Substitutions in a minibinder against phosphoserine phosphatase

The target is phosphoserine phosphatase from Nitrososphaerota.

Target sequence: MDYDTCIQVANSLPIMTGAKEACRVLKNAGWKIMAVSGGFTIITDRLKKELCIDFVYSNELIFKDGKLDDVIVNVDADKSKSAIIKINEWNEKKEDITVIVDGANDVKLFDITGFGIAFRAQDLVKDLATMTLDEKDLSKIIGLINTHYNIKLELQASV

Starting binder: MTFSELLRRLANADSESKARLIREAVRMLRDHPERYDALDFRRFNRAADNIPDEELGRDDFLGA

Predicted structure:
């Protein structure tokens, strides 16, 4: 598997509707944004750049002469084990952390955070989350955050 | 074991087996590059993030 094939895949993946606007609003309000992915940095680095994410935990593919050679596995199957490291480094309190989860495999993230949003999620995830968002538009989390924290972040028209 | 079966196990892997299954998939892609294409890599990426194939295009975010 060559590097160019992996990059082609990374460039072809869609970014969730409203993600860029949501991240922009949060960043402008001084929030830090972390992504924790069992996927690979060759793909998640695009997301970090386009969404201005502060930190990404993901696994690293190693290429030699443009060809896949090895892998560094950085992210545990239990993503909370990876996330807690950066949360502690940022010195953030549990109640100040919002997490967005869609899959049942990630529900343990609710245990280390104070506000859990089930985004287009399985029913098990919705049962454990603080709030649910089923619309295919991630910018709608801003309203949920405003309600939970009693604050007034504002969305702007996006293109 | 076929690549598709390996990926199915990876998508459901726990902490004890996930790293091993990821490394095995990388060995297959490295050692047999003529057998696998961009779709196989896309499937690998989703499986490593424990995402079933039917959830294409889904991204994970963690905010603070």
């Amino acid at each position: 598997m060559d590097y160019d094939t992996c990059i082609q895949v990374a460039n072809s993946l869609p970014i969730m509707t409203g993600a860029k606007e949501a991240c922009r609003v949060l960043k402008n309000a001084g929030w830090k944004i972390m992504a924790v992915s069992g996927g690979f940095t060759i793909i998640t680095d695009r997301l970090k750049k386009e969404l201005c994410i502060d930190f990404v935990y993901s696994n690293e593919l190693i290429f030699k002469d443009g060809k896949l050679d090895d892998v560094i596995v950085n992210v545990d199957a239990d993503k909370s084990k990876s996330a807690i490291i950066k949360i502690n480094e940022w010195n953030e309190k549990k109640e100040d952390i919002t997490v967005i989860v869609d899959g049942a495999n990630d529900v343990k993230l609710f245990d280390i955070t104070g506000f859990g949003i089930a985004f287009r999620a399985q029913d098990l995830v919705k049962d454990l989350a603080t709030m649910t968002l089923d619309e295919k538009d991630l910018s709608k989390i801003i309203g949920l955050i405003n309600t939970h924290y009693n604050i007034k972040l504002e969305l702007q028209a996006s293109v | 074991m076929t690549f598709s079966e390996l990926l199915r196990r990876l998508a459901n892997a726990d902490s004890e087996s996930k790293a091993r299954l990821i490394r095995e998939a990388v060995r297959m892609l490295r050692d047999h590059p003529e057998r696998y294409d961009a779709l196989d890599f896309r499937r690998f990426n989703r499986a490593a993030d424990n995402i079933p194939d039917e959830e294409l295009g889904r991204d994970d975010f963690l905010g603070a």

Every structure and binding effect here is a computational prediction, with no experimental measurement behind it.

Step 1. The binder's loop residues Pro33 and Ala64 only graze the target, the first at Met1 and the second at Trp31, Lys32 and Asp96. Is p.Pro33Val + p.Ala64Thr a gain or a loss for binding, in your view?

Result: Seemingly a large loss, as predicted. No reliable bound arrangement emerges. Such faint contacts do not explain this, though removing proline may loosen the binder's fold.

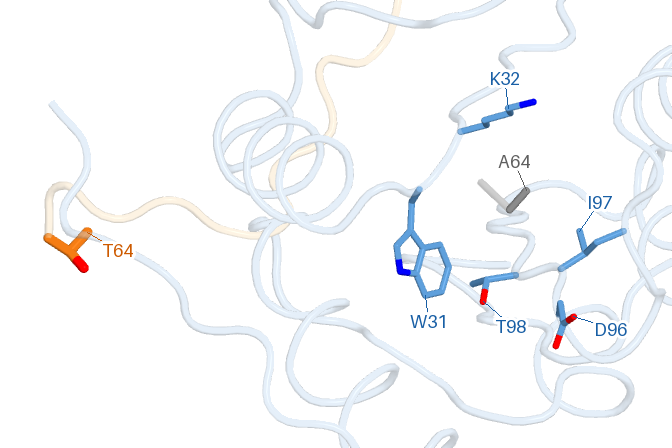
p.Ala64Thr laid onto the earlier pose near target Trp31, Lys32 and Asp96, with the old side chain gray, the new one orange and target residues blue. In every panel, a dashed line is a polar contact in that particular model; the discussion ignores those that don't recur across predictions.

Step 2. Binder Asp59, in a loop, brushes target Leu47. Would p.Asp59Asn hurt how the binder sticks?

Result: No, it is predicted to help greatly, and this variant becomes the current lead. Binder Asn59 and Asp49 both gain hydrogen bonds to target Ser37, while binder Glu55 gains packing on target Pro14 and a salt bridge to Lys136. The amide, which can donate hydrogen bonds, may help seat the whole loop.

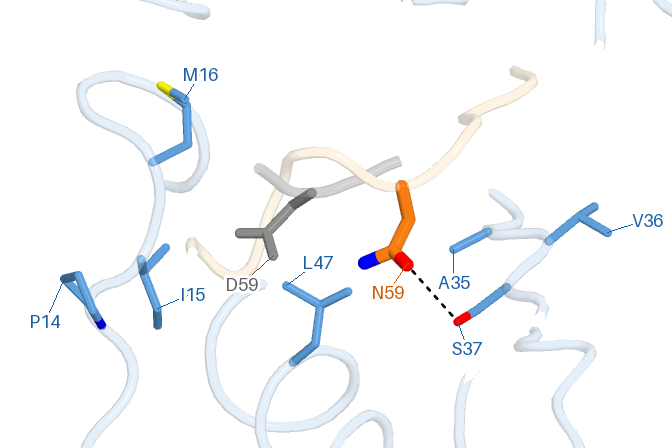
p.Asp59Asn with target Val36, Ser37 and Leu47.

Step 3. Binder Arg23, in helix 2, rests on target Val71. Binder Phe41, in helix 3, lies against target Met1, Cys6, Val9, Phe40, Ile43 and Leu61. Does p.Arg23Tyr + p.Phe41Ile push affinity up or down?

Result: Far down, by prediction, with no dependable placement on the target. Isoleucine probably underfills the aromatic ring's hydrophobic pocket, but neither substitution is tested alone.

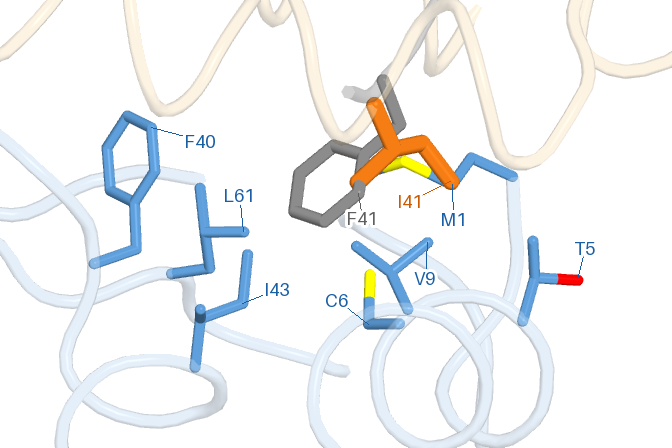
p.Phe41Ile with target Met1, Cys6, Val9, Phe40, Ile43 and Leu61.

Step 4. Binder Gly63, in the strand, makes a backbone hydrogen bond with target Thr98. Which label fits p.Gly63Ser: beneficial, detrimental or neutral?

Result: Neutral, as modelled. Serine keeps that bond and adds packing on target Trp31 and Ile33, while binder Leu62 loses packing on target Met34. The changes may offset each other.

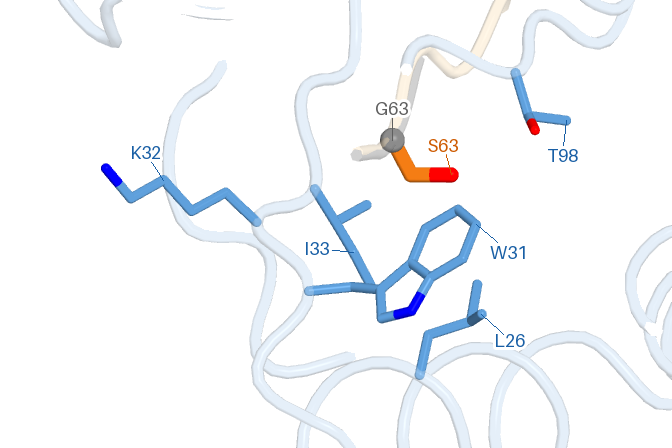
p.Gly63Ser with target Trp31, Ile33 and Thr98.

Step 5. Binder Arg42, in helix 3, touches target Val9. In the current lead, binder Ala64 pairs its backbone with target Lys32 and touches Glu92 and Ile97. Would you call p.Arg42Leu + p.Ala64Glu a gain or a loss?

Result: A predicted loss. Binder Leu42 reaches target Val9 and Leu13, but Glu64 finds no lasting partner, and the binder's loop loses contacts with target Pro14 and Ile15. Repulsion from target Glu92 could contribute, though either substitution may be responsible.

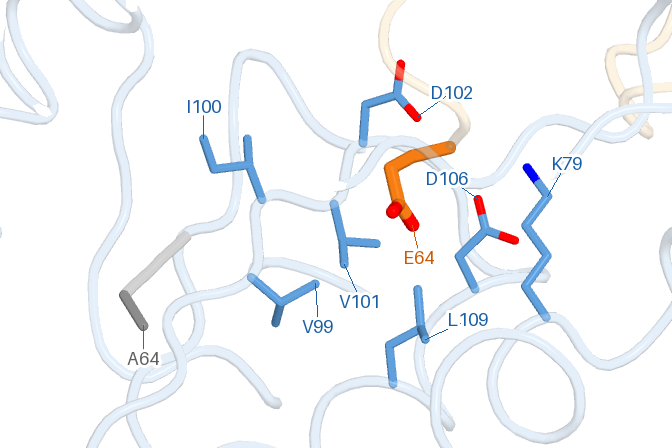
p.Ala64Glu, with the old binder laid onto the new pose, near target Lys79, Asp102 and Asp106.

Step 6. Binder Ile22, in helix 2, sits against target Phe40, Val71 and Val73. Would p.Ile22Leu weaken binding?

Result: No, the prediction shows no real effect. Leucine gives up target Val71 but keeps the other two, so a similar hydrophobic side chain apparently suffices.

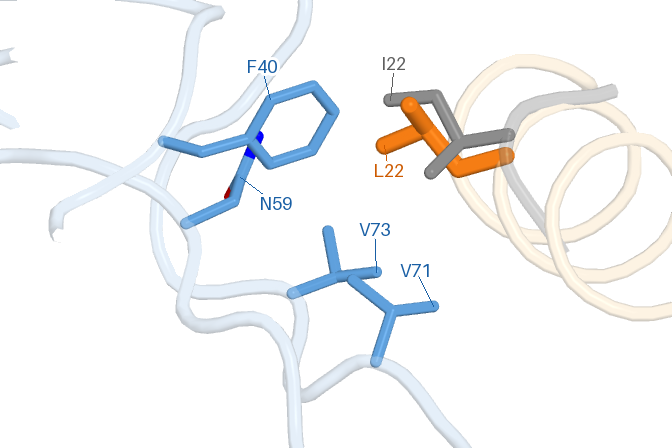
p.Ile22Leu with target Phe40, Val71 and Val73.

Step 7. Binder Phe44, in helix 3, leans on target Phe40. In your opinion, does p.Phe44Leu move affinity up or down?

Result: Down, as computed. Leucine still touches target Phe40, but binder Glu55 loses target Pro14 and Lys136, and binder Leu56 loses target Leu13. A few contacts appear elsewhere. The larger ring may better support the binder's position.

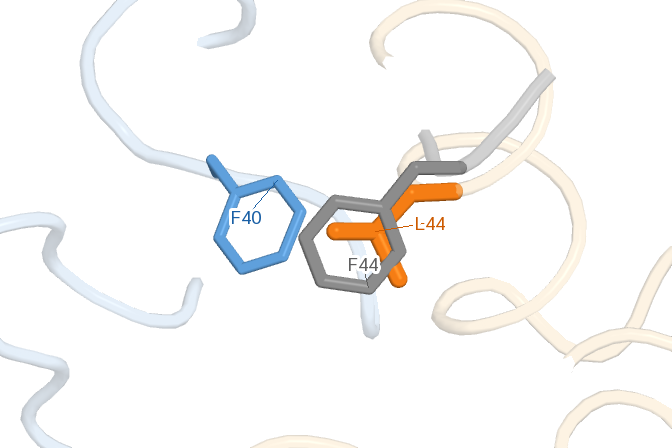
p.Phe44Leu with target Phe40.

Step 8. Binder Arg30, in helix 2, touches target Leu68 and bonds to the Asp69 backbone. Binder Asp49, in helix 3, hydrogen-bonds to target Ser37 and the Gly38 backbone, touches Gly39 and forms a salt bridge with Lys79. Is p.Arg30Ala + p.Asp49Leu beneficial, detrimental or neutral?

Result: Strongly detrimental, by prediction. Both positions keep some packing but lose their polar bonds, and the binder also loses contacts with target Val73, Asp76 and Ala77. The missing bonds are a likely cause, though the blame cannot be divided.

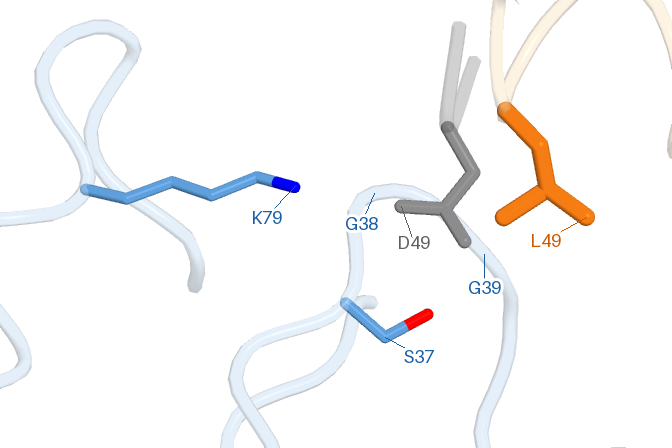
p.Asp49Leu with target Ser37, Gly38, Gly39 and Lys79.

Step 9. The current lead still has Asp49 bonded to target Ser37, Gly38 and Lys79. Is p.Asp49Glu a gain or a loss?

Result: Seemingly neither; a predicted wash. Glutamate keeps the hydrogen bond to target Ser37 and the Gly39 contact, but loses the Gly38 bond and the salt bridge. A carboxylate that reaches Ser37 may be enough.

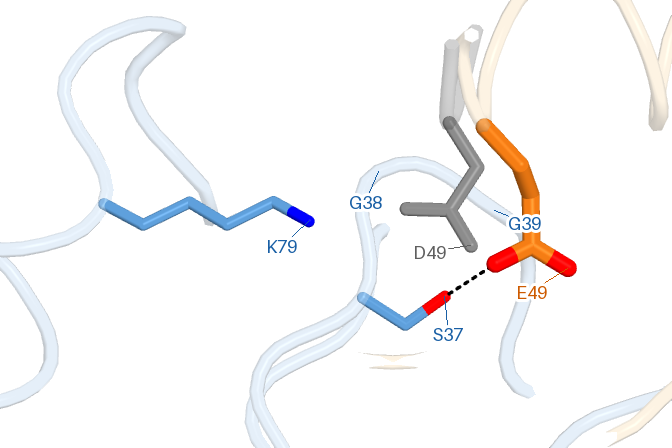
p.Asp49Glu with target Ser37, Gly38, Gly39 and Lys79.

Step 10. Binder loop residue Asp14 skims target Ala77. In another loop, binder Glu55 touches target Pro14 and pairs with Lys136. Would p.Asp14Ser + p.Glu55Val hurt binding?

Result: No, little change is expected. Binder Ser14 stays peripheral, and Val55 keeps target Pro14 without the salt bridge, suggesting that this charge pair is dispensable.

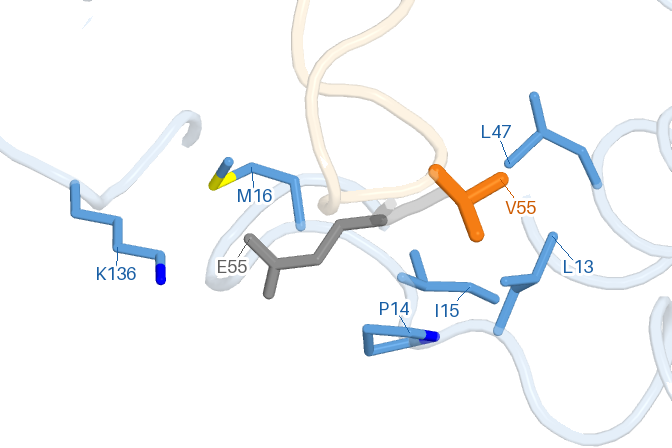
p.Glu55Val with target Pro14 and Lys136.

Step 11. Binder loop residue Arg58 touches target Met16 and Phe119 and pairs with Asp102, close to the like-charged Arg120. Binder Leu62 bonds to the target Met34 backbone and packs against Met34, Ala83, Ile97 and Val99. Which way does p.Arg58Pro + p.Leu62Ala push affinity?

Result: Down, in the prediction. Neither new residue holds a stable contact, and binder Phe61 and Ala64 also lose packing. Proline may distort the approach to the strand, and alanine offers little hydrophobic bulk; either could matter.

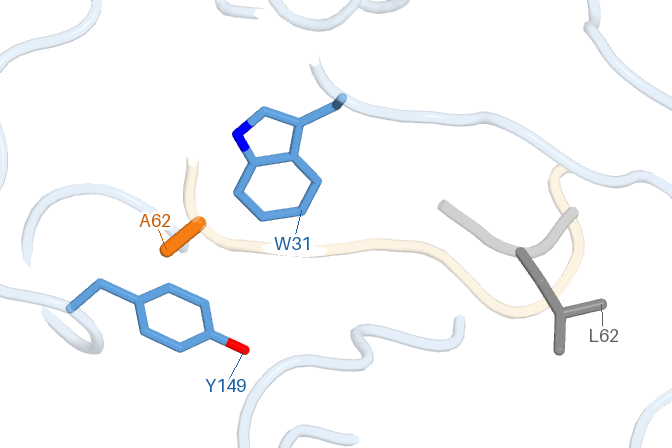
p.Leu62Ala, with the old binder laid onto the new pose, near target Trp31 and Tyr149.

Step 12. Consider binder Asp49 again, with its bonds to target Ser37, Gly38 and Lys79. Choose a label for p.Asp49Tyr: beneficial, detrimental or neutral?

Result: Detrimental, as modelled. Tyrosine touches target Gly39 and Ile43 but makes none of those bonds, and binder contacts with target Asp76 and Ala77 disappear. Together with the leucine and glutamate variants, this suggests a site that prefers an acidic hydrogen-bond acceptor to bulk.

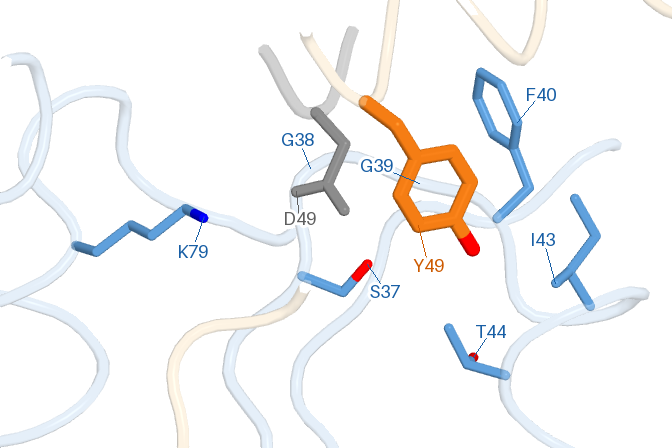
p.Asp49Tyr with target Ser37, Gly39, Ile43 and Lys79.

Step 13. Binder Tyr36, in a loop, just reaches target Met1, while binder Ala38, in helix 3, grazes target Thr5 and Val9. Do you see p.Tyr36His + p.Ala38Gly as a gain or a loss?

Result: A large predicted loss, with no credible bound structure. The interface contacts offer little explanation. Glycine may destabilize the helix, or histidine may pack poorly within the binder.

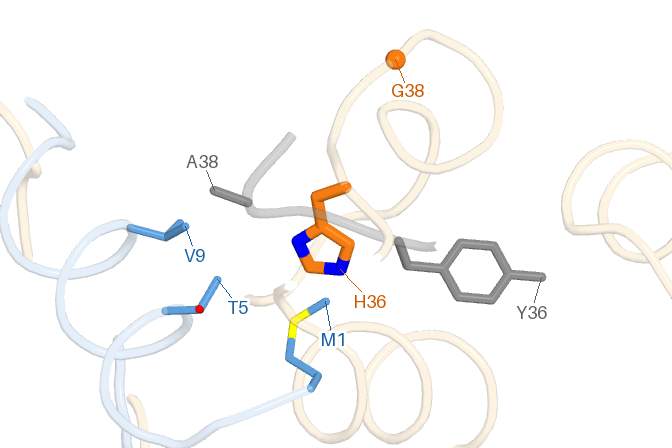
p.Tyr36His + p.Ala38Gly laid onto the earlier pose near target Met1, Thr5 and Val9.

Step 14. In the binder's strand, Asp60 bonds to the target Val36 backbone, pairs with Lys79 and touches Leu109, close to the acidic Asp102 and Asp106. Binder Gly63 bonds to the target Thr98 backbone. Would p.Asp60Tyr + p.Gly63Ala hurt binding?

Result: No, it should help, according to the prediction, and this variant becomes the current lead. Binder Tyr60 lies among target Cys23, Ile33, Leu51, Ile53, Ile100 and Leu138, taking over binder Phe61's backbone bond to Ile100. Binder Ala63 now bonds to the target Lys32 backbone and touches Trp90 and Glu92.

The strand appears to slide by one residue, turning its side chains toward different partners. Burying an aromatic ring and removing an acid from acidic surroundings could both help, but neither substitution is isolated.

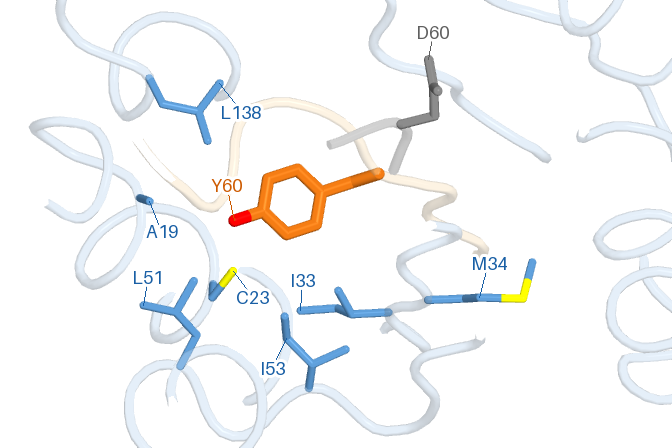
p.Asp60Tyr, with the old binder laid onto the new pose, among target Cys23, Ile33, Leu51, Ile53 and Leu138.

Step 15. The binder's terminal Ala64 now rests on target Trp31. Does p.Ala64Arg send affinity up or down?

Result: Neither direction, the prediction suggests. Arginine keeps target Trp31 and adds packing on Asp96 and Tyr149, plus a backbone bond to Asp96. Contacts at a mobile chain end may be worth little.

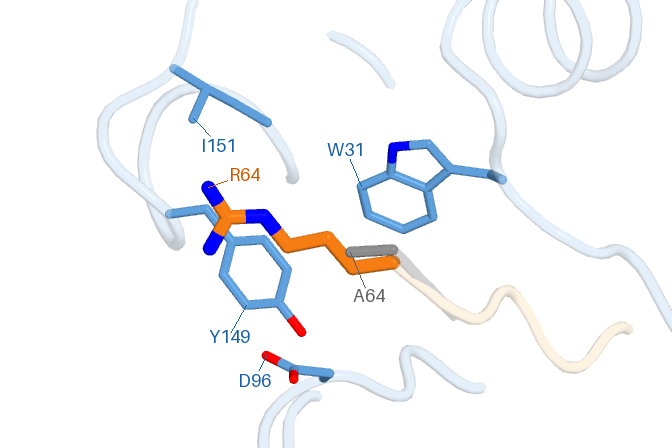
p.Ala64Arg with target Trp31, Asp96 and Tyr149.

Step 16. Binder Leu29, in helix 2, packs against target Met1 and Leu68 and bonds to the Met1 backbone. Binder Glu55 touches target Pro14 and Met16 and pairs with Lys136. Is p.Leu29Lys + p.Glu55Asp beneficial, detrimental or neutral?

Result: Detrimental, as computed. Binder Lys29 keeps the packing but loses the backbone bond, and Asp55 keeps the salt bridge but loses target Pro14. A charge on a hydrophobic patch or the acid's shorter reach could be responsible.

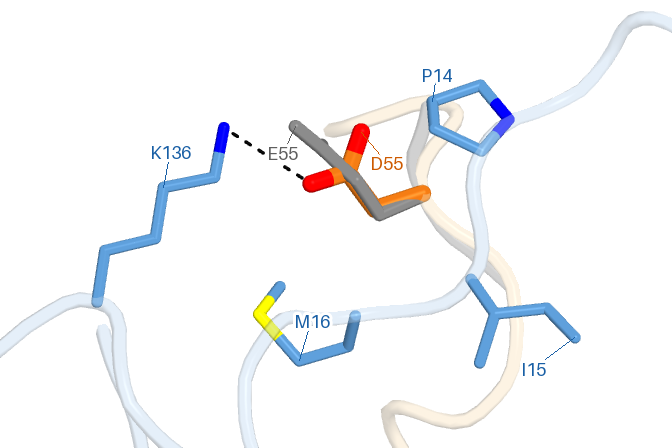
p.Glu55Asp with target Pro14, Met16 and Lys136.

Step 17. Binder loop residue Ile51 has no persistent contact with the target. Would you judge p.Ile51Leu a gain or a loss?

Result: Seemingly neither, by prediction. Leucine reaches target Asp102, while binder Asn45 loses packing on target Phe40. A nonpolar side chain probably gains little from touching an acid.

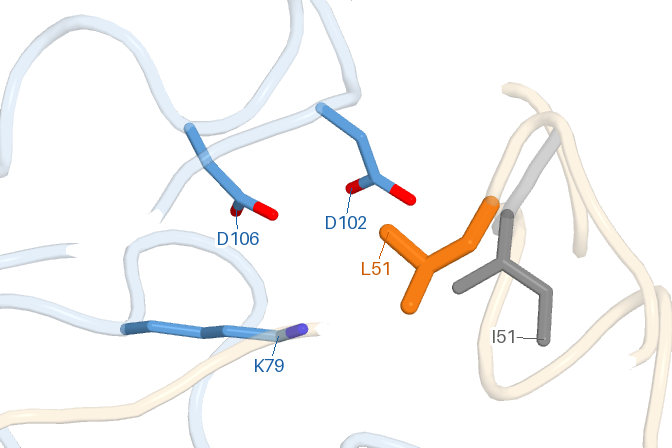
p.Ile51Leu with target Lys79, Asp102 and Asp106.

Step 18. Binder Tyr36 lightly touches target Met1, and binder Ala64 rests on target Trp31. Would p.Tyr36Phe + p.Ala64Arg weaken binding?

Result: No, no real effect is predicted. Binder Phe36 remains marginal, and Arg64 repeats its contacts from step 15. Since arginine alone changes little, the tyrosine hydroxyl also seems unnecessary.

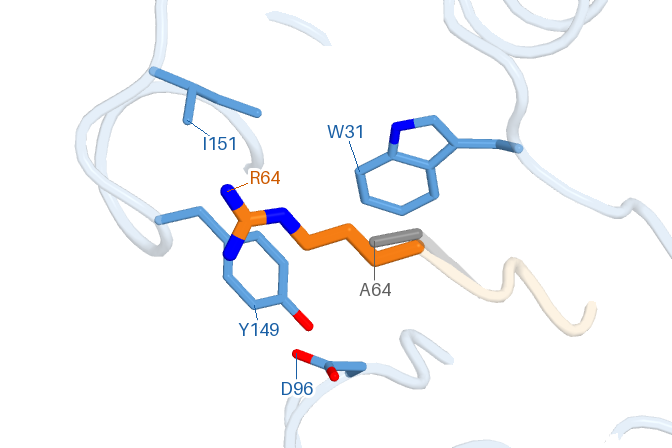
p.Ala64Arg with target Trp31, Asp96, Tyr149 and Ile151.

Step 19. Binder Lys18, in helix 2, touches target Ala77. Binder Asn59 now hydrogen-bonds to target Asp102 and the Ile100 backbone. Does p.Lys18Tyr + p.Asn59Glu push affinity up or down?

Result: Neither way, as modelled. Binder Tyr18 bonds to the target's Asn59 and Gly38 backbone and packs on Val73, Asp76 and Ala77. Binder Glu59 pairs with target Lys79 and bonds to the Asp102 backbone, but sits near the negative charges of Asp102 and Asp106. New attraction and repulsion may cancel.

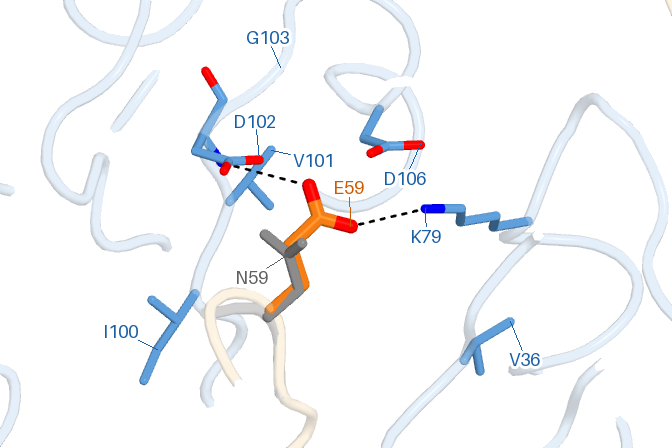
p.Asn59Glu with target Lys79, Ile100, Asp102 and Asp106.

The best design overall comes from step 14 and carries p.Asp59Asn + p.Asp60Tyr + p.Gly63Ala. It is predicted to bind far better than the starting binder, with a confidently modelled interface.

Final binder: MTFSELLRRLANADSESKARLIREAVRMLRDHPERYDALDFRRFNRAADNIPDEELGRNYFLAA

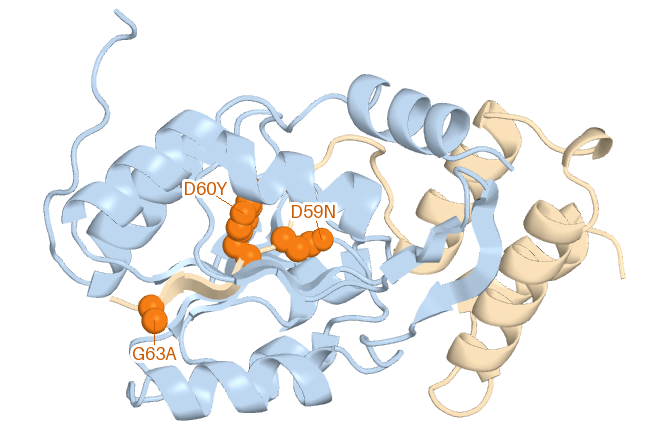
The final complex, with the target pale blue, the binder pale orange and side chains that differ from the start as orange spheres.

The predictions favor a binder that covers the target's hydrophobic patch around Phe40 and extends a strand along its Lys32, Met34, Thr98 and Ile100 backbone. On the helices, they favor aromatic rings at binder positions 41 and 44, isoleucine or leucine at 22, and probably a hydrophobic residue at 29. Binder position 49 does best with an acid that reaches target Ser37.

In the binder's loop and strand, asparagine is favored over aspartate at 59, although glutamate is tolerated alongside Tyr18 in the shifted strand. Binder Tyr60, introduced with Ala63, fills the pocket by target Leu51 and Leu138, with binder Phe61 and Leu62 packing beside it. Extra contacts at binder positions 51 and 64 bring no predicted benefit.

The predictions argue against replacing the acid at binder position 49 with nonpolar or aromatic bulk, and against shrinking Phe44. Less certainly, because the evidence comes from paired substitutions, they discourage shrinking binder Phe41 or Leu62, removing Arg30, Arg58 or Pro33, and placing glycine in helix 3.